# Side-chain substitutions in a minibinder against UPF0598 protein F59C6.12

A site that mixes aromatic rings with charged and polar groups poses a chemical problem: a binder gains by covering nonpolar surface, but pays for any polar group it takes out of water and leaves without a partner. UPF0598 protein F59C6.12, from Rhabditomorpha, presents such a site, spread over helices, strands and loops. The binder here is a 65-residue minibinder.

Target sequence: MILTFARSLYTQGQYNGKIREYFYYVSHNGFLFLDDSRMKNFTAAYKDIQFLNFFYRKIKENKTGRYEDTFPWVSLCGIERNFLRCDDTPLVYTELDSTEKELRIGQSTIYHSFQPSSLSMNSSGRVYHKCPIGGKALVADKLTDKLYRRFRFDDDGVPVGFQCGEQIIELKK

Starting binder sequence: MTKEEKIEFAFKKLKKNFSDLDPNATDEKFREGAKELVEKGVPFDFSKNENDRQALYGVLYKLEQ

Structure prediction before any mutation:
């Protein structure tokens, strides 16, 4: 028997007492959507800078006692709880600025310091950088493509260094 | 409801629901936010679409600044 509908256990804007609940999804490309958007493409993605900056600045682990299994993250704002699930990490680094000092979060104007020694790569080729939320954050595919050839590998294929100008920065373990 | 009555209702809702965003925000700041929401036609308690959500959070962003 095949179910033809994904079961939704929520309604956008529902109340739990005085608390108003919303549900969001962040993709591996760093785009933010309402979780129930039918199409997760650029047109459906949130683009308003004030909204994105506000939303991303307030993300923390979901310890509300509600939806923790399916929405591990929450962005809190007054009586509103914005539950968040993600393809990989809730923050996604999408751009490295031209001075190579800062990484852009999603489509916001929030930046974190670029620390090349904190770069890592998993077995599927995804690249991560340290992040105060969740310990690490995914580097989006387009940025990874720009950085990939700067990685240095040991004889076992393990990433051990990253080229910054003339120097190779040792990656932290 | 008159425009002025809508603004007063929105002001009370903003202050009740979001005053913790900036404990130092003045009532005047909340009233400016309330006026903006009323002028944009945002149904404060029932904002369910993306445009209304972005408009609300634009006001909240300014309140926190």
């Amino acid at each position: 028997m095949i179910l033809t509908f994904a079961r939704s256990l929520y309604t956008q804007g529902q109340y739990n007492g005085k608390i108003r609940e919303y549900f969001y999804y962040v993709s591996h490309n760093g785009f933010l959507f309402l979780d129930d958007s039918r199409m997760k493409n650029f047109t459906a993605a949130y683009k308003d800078i004030q909204f994105l900056n506000f939303f991303y600045r307030k993300i923390k682990e979901n310890k509300t006692g509600r939806y923790e299994d399916t929405f591990p993250w929450v962005s809190l704002c007054g009586i509103e709880r914005n539950f968040l699930r993600c393809d990989d990490t809730p923050l996604v680094y999408t751009e490295l600025d031209s001075t190579e000092k800062e990484l852009r979060i999603g489509q916001s104007t929030i930046y974190h310091s670029f620390q090349p020694s904190s770069l890592s790569m998993n077995s599927s080729g995804r690249v991560y950088h340290k992040c105060p939320i969740g310990g690490k954050a995914l580097v989006a595919d387009k940025l990874t493509d720009k950085l990939y050839r700067r990685f240095r590998f040991d004889d076992d294929g393990v990433p051990v260094g990253f080229q910054c100008g003339e120097q190779i920065i040792e990656l932290k373990k | 409801m008159t425009k002025e009555e809508k603004i007063e209702f929105a002001f009370k809702k903003l202050k009740k629901n979001f005053s913790d965003l900036d404990p130092n925000a003045t009532d005047e700041k909340f009233r400016e936010g309330a006026k903006e929401l009323v002028e944009k036609g945002v149904p404060f308690d029932f904002s369910k679409n993306e445009n209304d959500r972005q408009a609300l959070y634009g006001v909240l962003y300014k309140l926190e600044q």

All structures and effects on binding are computed predictions, not measurements. Each design carries one substitution and is compared with the template, meaning the best design so far, which at first is the starting binder.

## Glu64Gln

The Glu64Gln mutant is predicted to be affinity-reducing. In the template, Glu64 on binder helix 3 rests against target Phe54 and forms salt bridges with target Arg57 and Lys58. Glutamine has nearly the same shape but no charge, and the variant cannot be placed reliably on the target. The lost attraction to those basic residues is the likely cause. Glu64 stays.

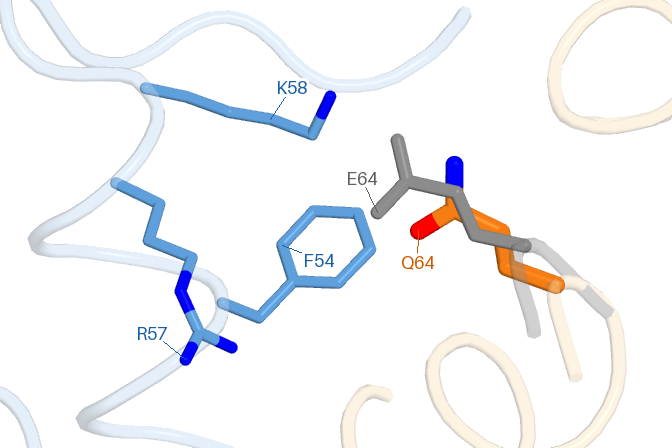
Glu64Gln, with the old side chain in gray, the new one in orange, and target Phe54, Arg57 and Lys58 in blue. In every panel, a dashed line is a polar contact in that particular model; a bond that most other predictions lack is treated as absent in the text.

## Arg53Met

Within the binder, the Arg53Met change greatly decreases predicted affinity for the target. Arg53, on helix 3, lies against target Tyr22, hydrogen-bonds to target Tyr22, Tyr24 and Asn82, and pairs with target Glu80. Methionine cannot supply that polar network, and no dependable complex emerges. The network apparently outweighs any repulsion between the arginine and nearby target Arg20, so Arg53 is kept.

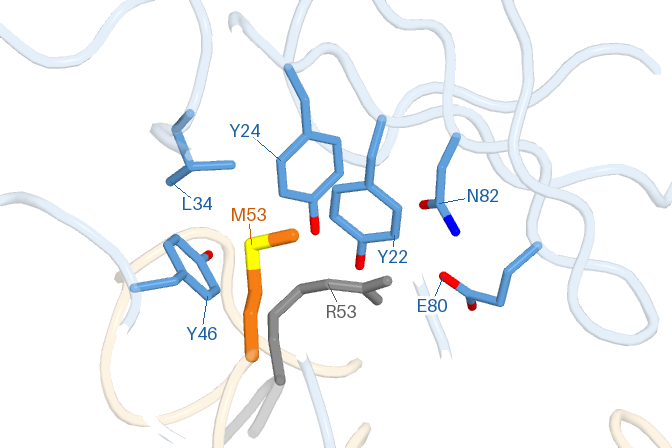
Arg53Met among target Tyr22, Tyr24, Glu80 and Asn82.

## Asn17Lys

With Asn17Lys, predicted affinity goes down. Asn17, on binder helix 1, touches target loop residue Ile79, and their backbones share a hydrogen bond. The lysine variant's binding mode is uncertain. Lysine could in principle make the same backbone bond, so the contacts do not explain the loss, though the added charge may play a part. The template is unchanged.

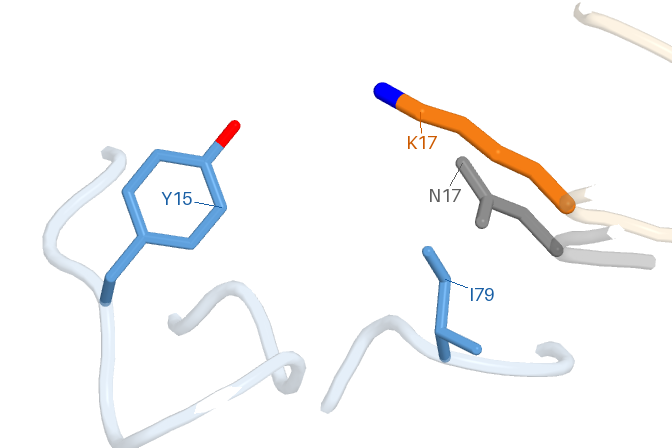
Asn17Lys beside target Tyr15 and Ile79.

## Glu50Asp

Glu50Asp is classed as affinity-neutral in the prediction. Glu50, on binder helix 3, lies against target Leu34 and Tyr46. The shorter aspartate no longer reaches Leu34, but stays against Tyr46 and adds a hydrogen bond to it. The lost packing and the new bond plausibly offset each other, and the template keeps glutamate.

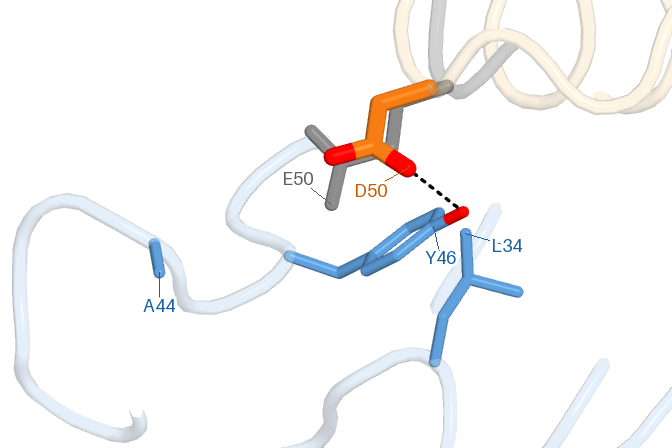
Glu50Asp with target Leu34, Ala44 and Tyr46.

## Leu60Glu

The Leu60Glu change sharply lowers the binder's expected affinity. Leu60, on helix 3, covers part of target Phe54. With glutamate there, the model finds no convincing arrangement of the two proteins. A carboxylate is costly to take out of water, and a phenyl ring probably offers too little in return. Leucine is retained.

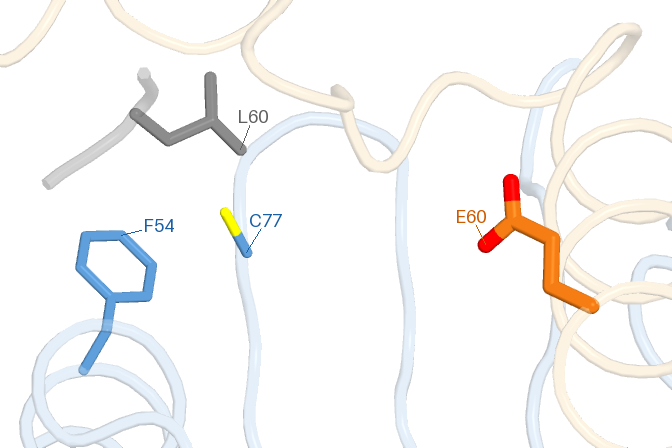
Leu60Glu, laid onto the template's pose, near target Phe54 and Cys77.

## Tyr57Glu

For Tyr57Glu, computed affinity is far down. Tyr57 on binder helix 3 does two jobs: its ring fits against target Phe51, Phe54, Cys77 and Glu80, and it hydrogen-bonds to target Glu80 and Asn82. The variant has no trustworthy bound structure. Glutamate presumably leaves the aromatic space unfilled while bringing a like charge toward target Glu80. Tyr57 remains.

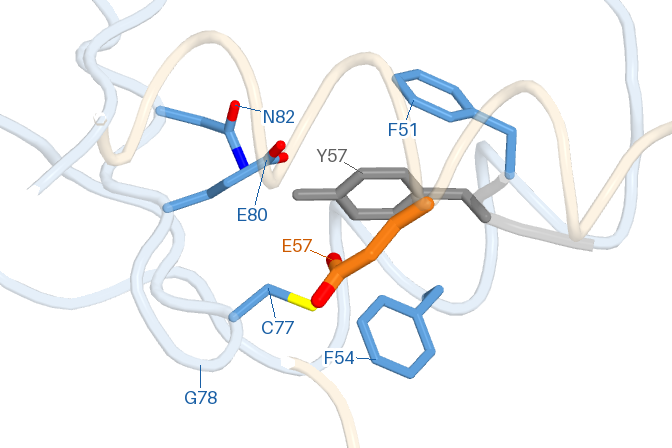
Tyr57Glu, superimposed on the template's pose, with target Phe51, Phe54, Cys77, Glu80 and Asn82.

## Glu50Tyr

The Glu50Tyr mutant is modelled as affinity-neutral. Tyrosine keeps the contact with target Tyr46, gives up target Leu34, and reaches target Ala45, packing against it and bonding to its backbone.

Elsewhere, the backbone hydrogen bond to target Tyr22 passes from binder Ser47 to binder Phe46, and binder Arg53 loses its bonds to target Tyr24 and Asn82. Gains and losses seem to cancel, and the substitution is not carried forward.

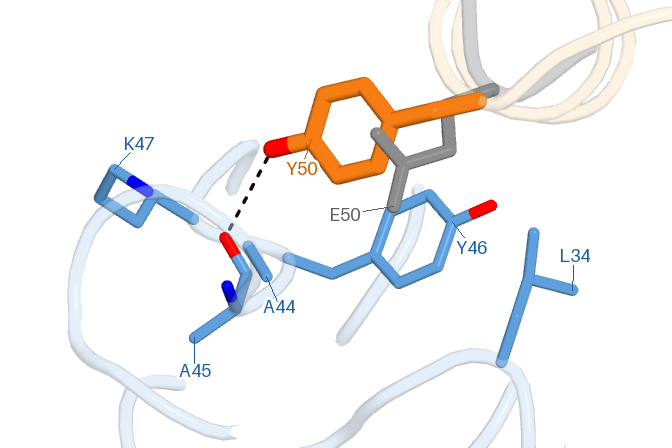
Glu50Tyr alongside target Leu34, Ala45 and Tyr46.

## Leu60Phe

Within the binder, Leu60Phe is predicted to weaken binding severely. Phenylalanine is nonpolar, like the leucine that meets target Phe54, yet this design does not settle into a reliable complex. Taken with the glutamate result, this suggests that the position depends on shape as well as hydrophobicity, and that a rigid ring fits poorly. The template keeps Leu60.

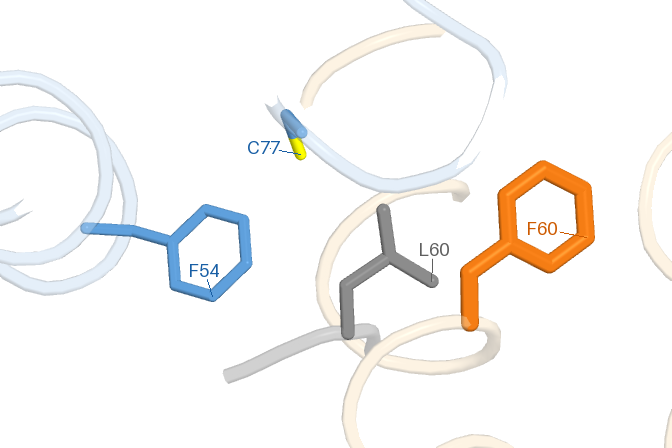
Leu60Phe next to target Phe54 and Cys77.

## Arg53Tyr

Arg53Tyr sends predicted affinity steeply down. Tyrosine can stack and form hydrogen bonds, but it cannot replace arginine's salt bridge to target Glu80, and its placement on the target is unresolved. Both uncharged replacements fare badly, which points to a need for the guanidinium group, with its positive charge and spread of hydrogen-bond donors. Arginine stays.

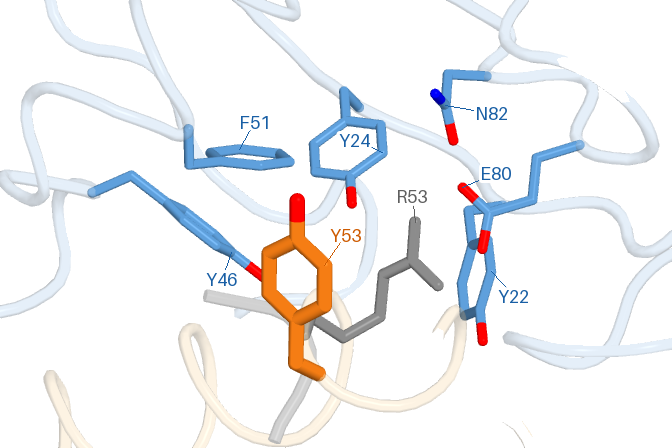
Arg53Tyr with target Tyr22, Tyr24, Tyr46, Glu80 and Asn82.

## Phe18Ile

Phe18Ile is computed to be strongly affinity-reducing. Phe18, on binder helix 1, lies across target Cys77, Gly78 and Glu80, where a strand runs into a loop. The variant yields no credible docking. A broad ring probably covers this glycine-containing stretch better than a shorter, branched side chain can. Phe18 is kept.

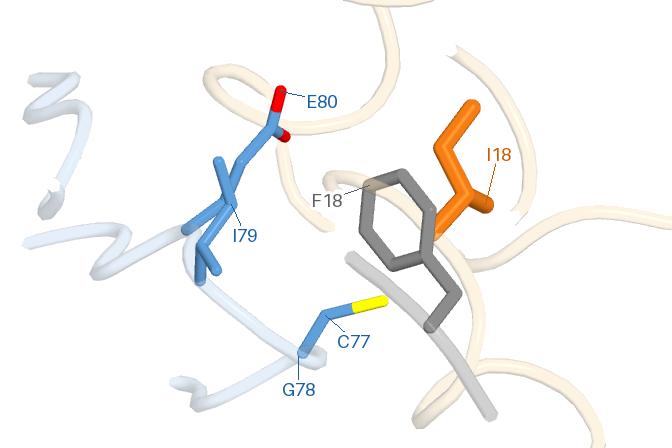
Phe18Ile, overlaid on the template's pose, by target Cys77, Gly78, Ile79 and Glu80.

## Leu21Lys

The Leu21Lys change decreases the binder's modelled affinity. Leu21, on helix 1, spans target Phe54 and Cys77, a nonpolar patch that binder Tyr57 also touches. The lysine complex is too uncertain for its contacts to be read. A charged group is likely a poor substitute for leucine on this patch, and the template stands.

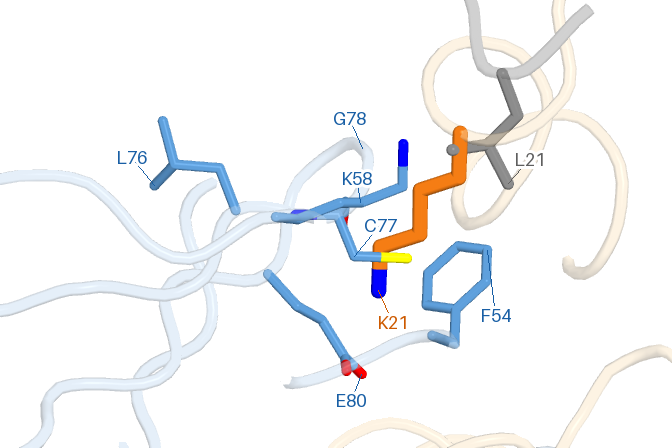
Leu21Lys, placed on the template's pose, near target Phe54, Lys58 and Cys77.

## Tyr57His

With Tyr57His, expected affinity drops. Histidine preserves an aromatic ring, but is probably too short to both fill the space by target Phe51 and Phe54 and reach target Glu80 and Asn82. No well-defined complex is available to confirm this. The loss is milder than with glutamate, consistent with some value in the ring itself. Tyrosine is retained.

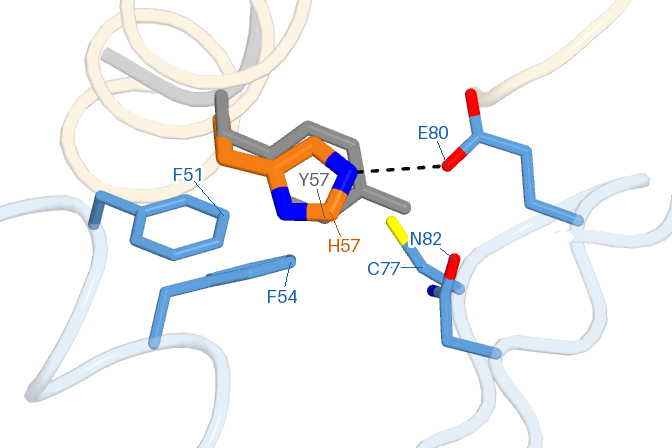
Tyr57His among target Phe51, Phe54, Cys77, Glu80 and Asn82.

## Gln54Ile

The Gln54Ile mutant is predicted to be affinity-enhancing. Gln54, on binder helix 3, sits against target Tyr46, Asp48 and Phe51 and hydrogen-bonds to the Asp48 backbone. Isoleucine gives up that bond and, in this model, touches only Tyr46 and Asp48.

No new contact accounts for the gain. A nonpolar, less flexible side chain may simply be cheaper to bury beside the target's rings. This design becomes the template.

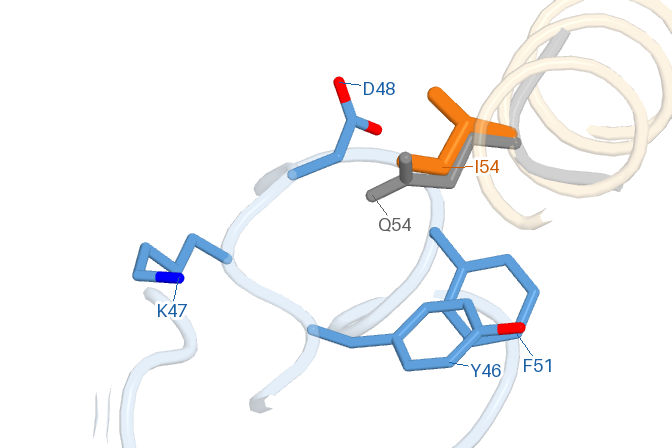
Gln54Ile against target Tyr46, Asp48 and Phe51.

## Ser47Pro

Within the binder, the Ser47Pro change greatly reduces computed affinity. Ser47 lies in a binder loop and makes a backbone hydrogen bond to target Tyr22 in the template. Proline has no amide hydrogen and restricts backbone geometry, and either property could upset the way this loop meets the target strand. The variant lacks a reliable bound position and is set aside.

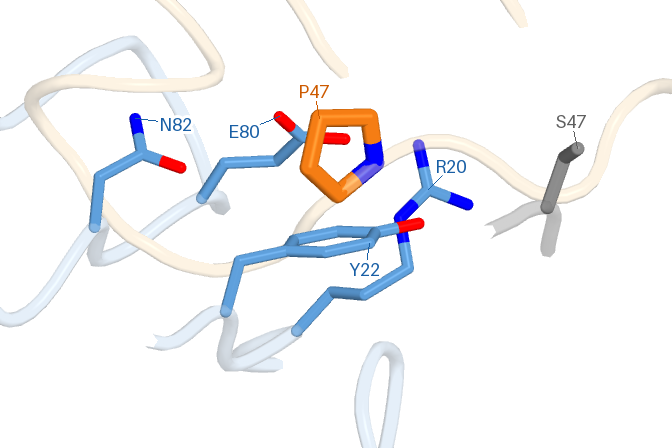
Ser47Pro, laid onto the template's pose, with target Arg20, Tyr22, Glu80 and Asn82.

## Asp22Leu

For Asp22Leu, predicted affinity is far up. Asp22, in the binder loop after helix 1, has no persistent contact with the target, whereas leucine reaches target Phe54. Other packing appears too: binder Phe18 meets target Ile79, binder Leu21 meets target Gly78, and binder Tyr61 meets target Asn53. The backbone bond between binder Asn17 and target Ile79 is lost.

The likely benefit is a more complete nonpolar enclosure of target Phe54. This design, carrying Gln54Ile+Asp22Leu, becomes the template.

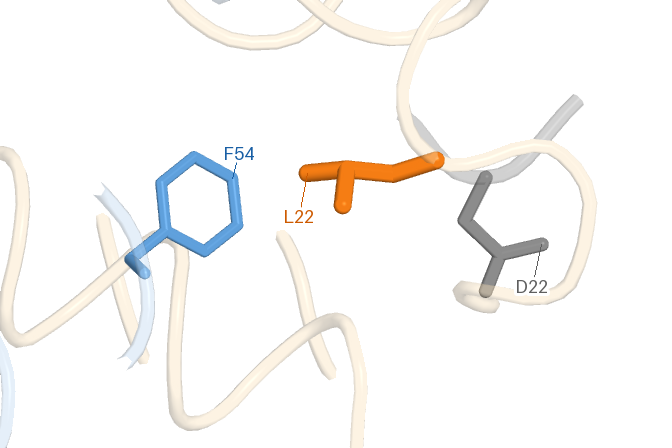
Asp22Leu beside target Phe54.

## Asn17Phe

Asn17Phe is classed as affinity-neutral by the model. In the current template, binder Asn17 only leans on target Ile79, and phenylalanine does the same. The larger ring finds no additional partner, which may be why the extra nonpolar surface brings no advantage. Asparagine stays.

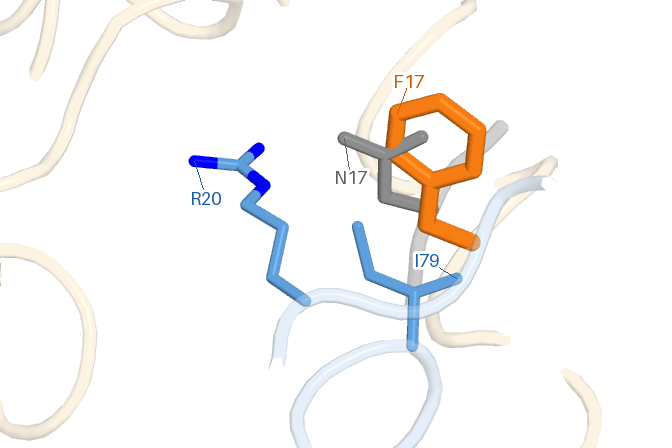
Asn17Phe near target Arg20 and Ile79.

## Leu21Glu

The Leu21Glu change lowers the binder's predicted affinity. Leucine contacts target Phe54, Cys77 and Gly78, while glutamate keeps only Cys77 and forms a salt bridge with target Lys58. Target Ile79 regains its backbone bond to binder Asn17 but loses contact with binder Phe18.

The new polar interactions apparently do not repay the lost packing. Since charges of both signs fare worse here, nonpolar coverage seems to be what matters. Leu21 is kept.

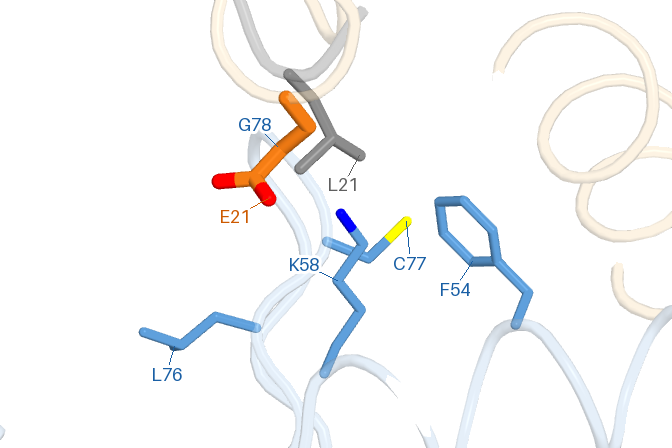
Leu21Glu with target Phe54, Lys58, Cys77 and Gly78.

## Ile54Thr

With Ile54Thr, modelled affinity falls a long way. In the current template, binder Ile54 touches target Tyr46, Asp48 and Phe51. Threonine is also branched, but smaller and polar, and it loses both aromatic partners while keeping Asp48. Binder Leu22 also comes away from target Phe54, suggesting that nonpolar bulk at position 54 helps seat the wider interface. Isoleucine remains.

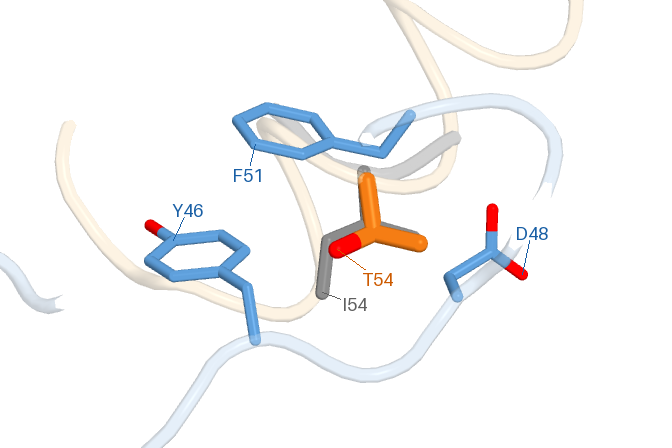
Ile54Thr facing target Tyr46, Asp48 and Phe51.

## Asn17Met

The Asn17Met mutant is expected to be affinity-neutral. Methionine rests on target Ile79 just as asparagine and phenylalanine do. On this template, the contact appears indifferent to which of these uncharged side chains supplies it, and the substitution is not adopted.

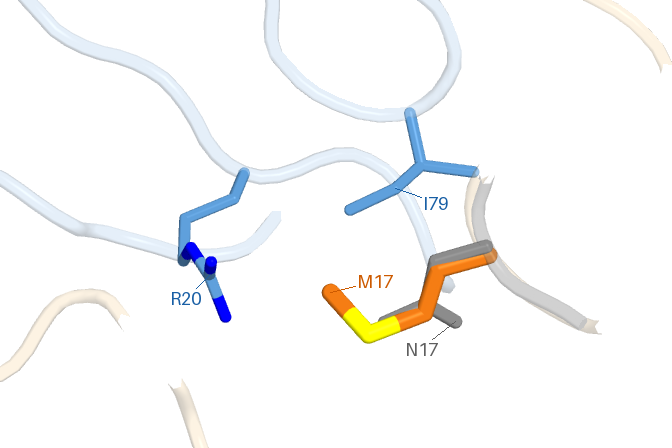
Asn17Met next to target Arg20 and Ile79.

## Gln54Ile+Asp22Leu

The best design overall carries Gln54Ile+Asp22Leu. Its predicted binding is far better than that of the starting binder, and its interface is modelled with confidence.

Final binder sequence: MTKEEKIEFAFKKLKKNFSDLLPNATDEKFREGAKELVEKGVPFDFSKNENDRIALYGVLYKLEQ

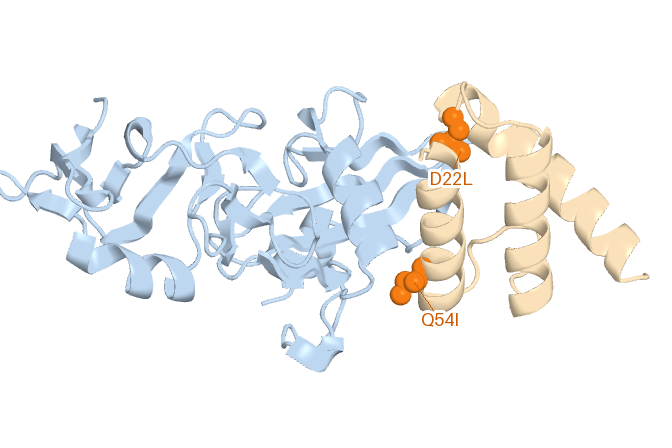
The whole final complex, with the target in pale blue, the binder in pale orange, and the Gln54Ile+Asp22Leu side chains as orange spheres.

## What this target wants from a binder

The predictions favor close nonpolar coverage of the target's aromatic residues. Leucines at binder positions 21, 22 and 60 gather around target Phe54, and isoleucine at 54 covers target Tyr46 and Phe51. Binder position 18 prefers phenylalanine to isoleucine beside the target loop containing Ile79.

They also favor specific polar partners. Binder Arg53 pairs with target Glu80 and bonds to target Tyr22, Tyr24 and Asn82. Binder Tyr57 links the aromatic patch to that same polar cluster, and a negative charge at binder position 64 complements target Lys58.

Binder positions 17 and 50 offer more freedom: phenylalanine or methionine at 17, and aspartate or tyrosine at 50, leave predicted affinity about the same on the templates tested.

Within the binder, the predictions argue against charge at 21 or 60, a phenyl ring at 60, lysine at 17, proline at 47, a small polar residue at 54, and replacements that supply only part of the chemistry of Arg53 or Tyr57.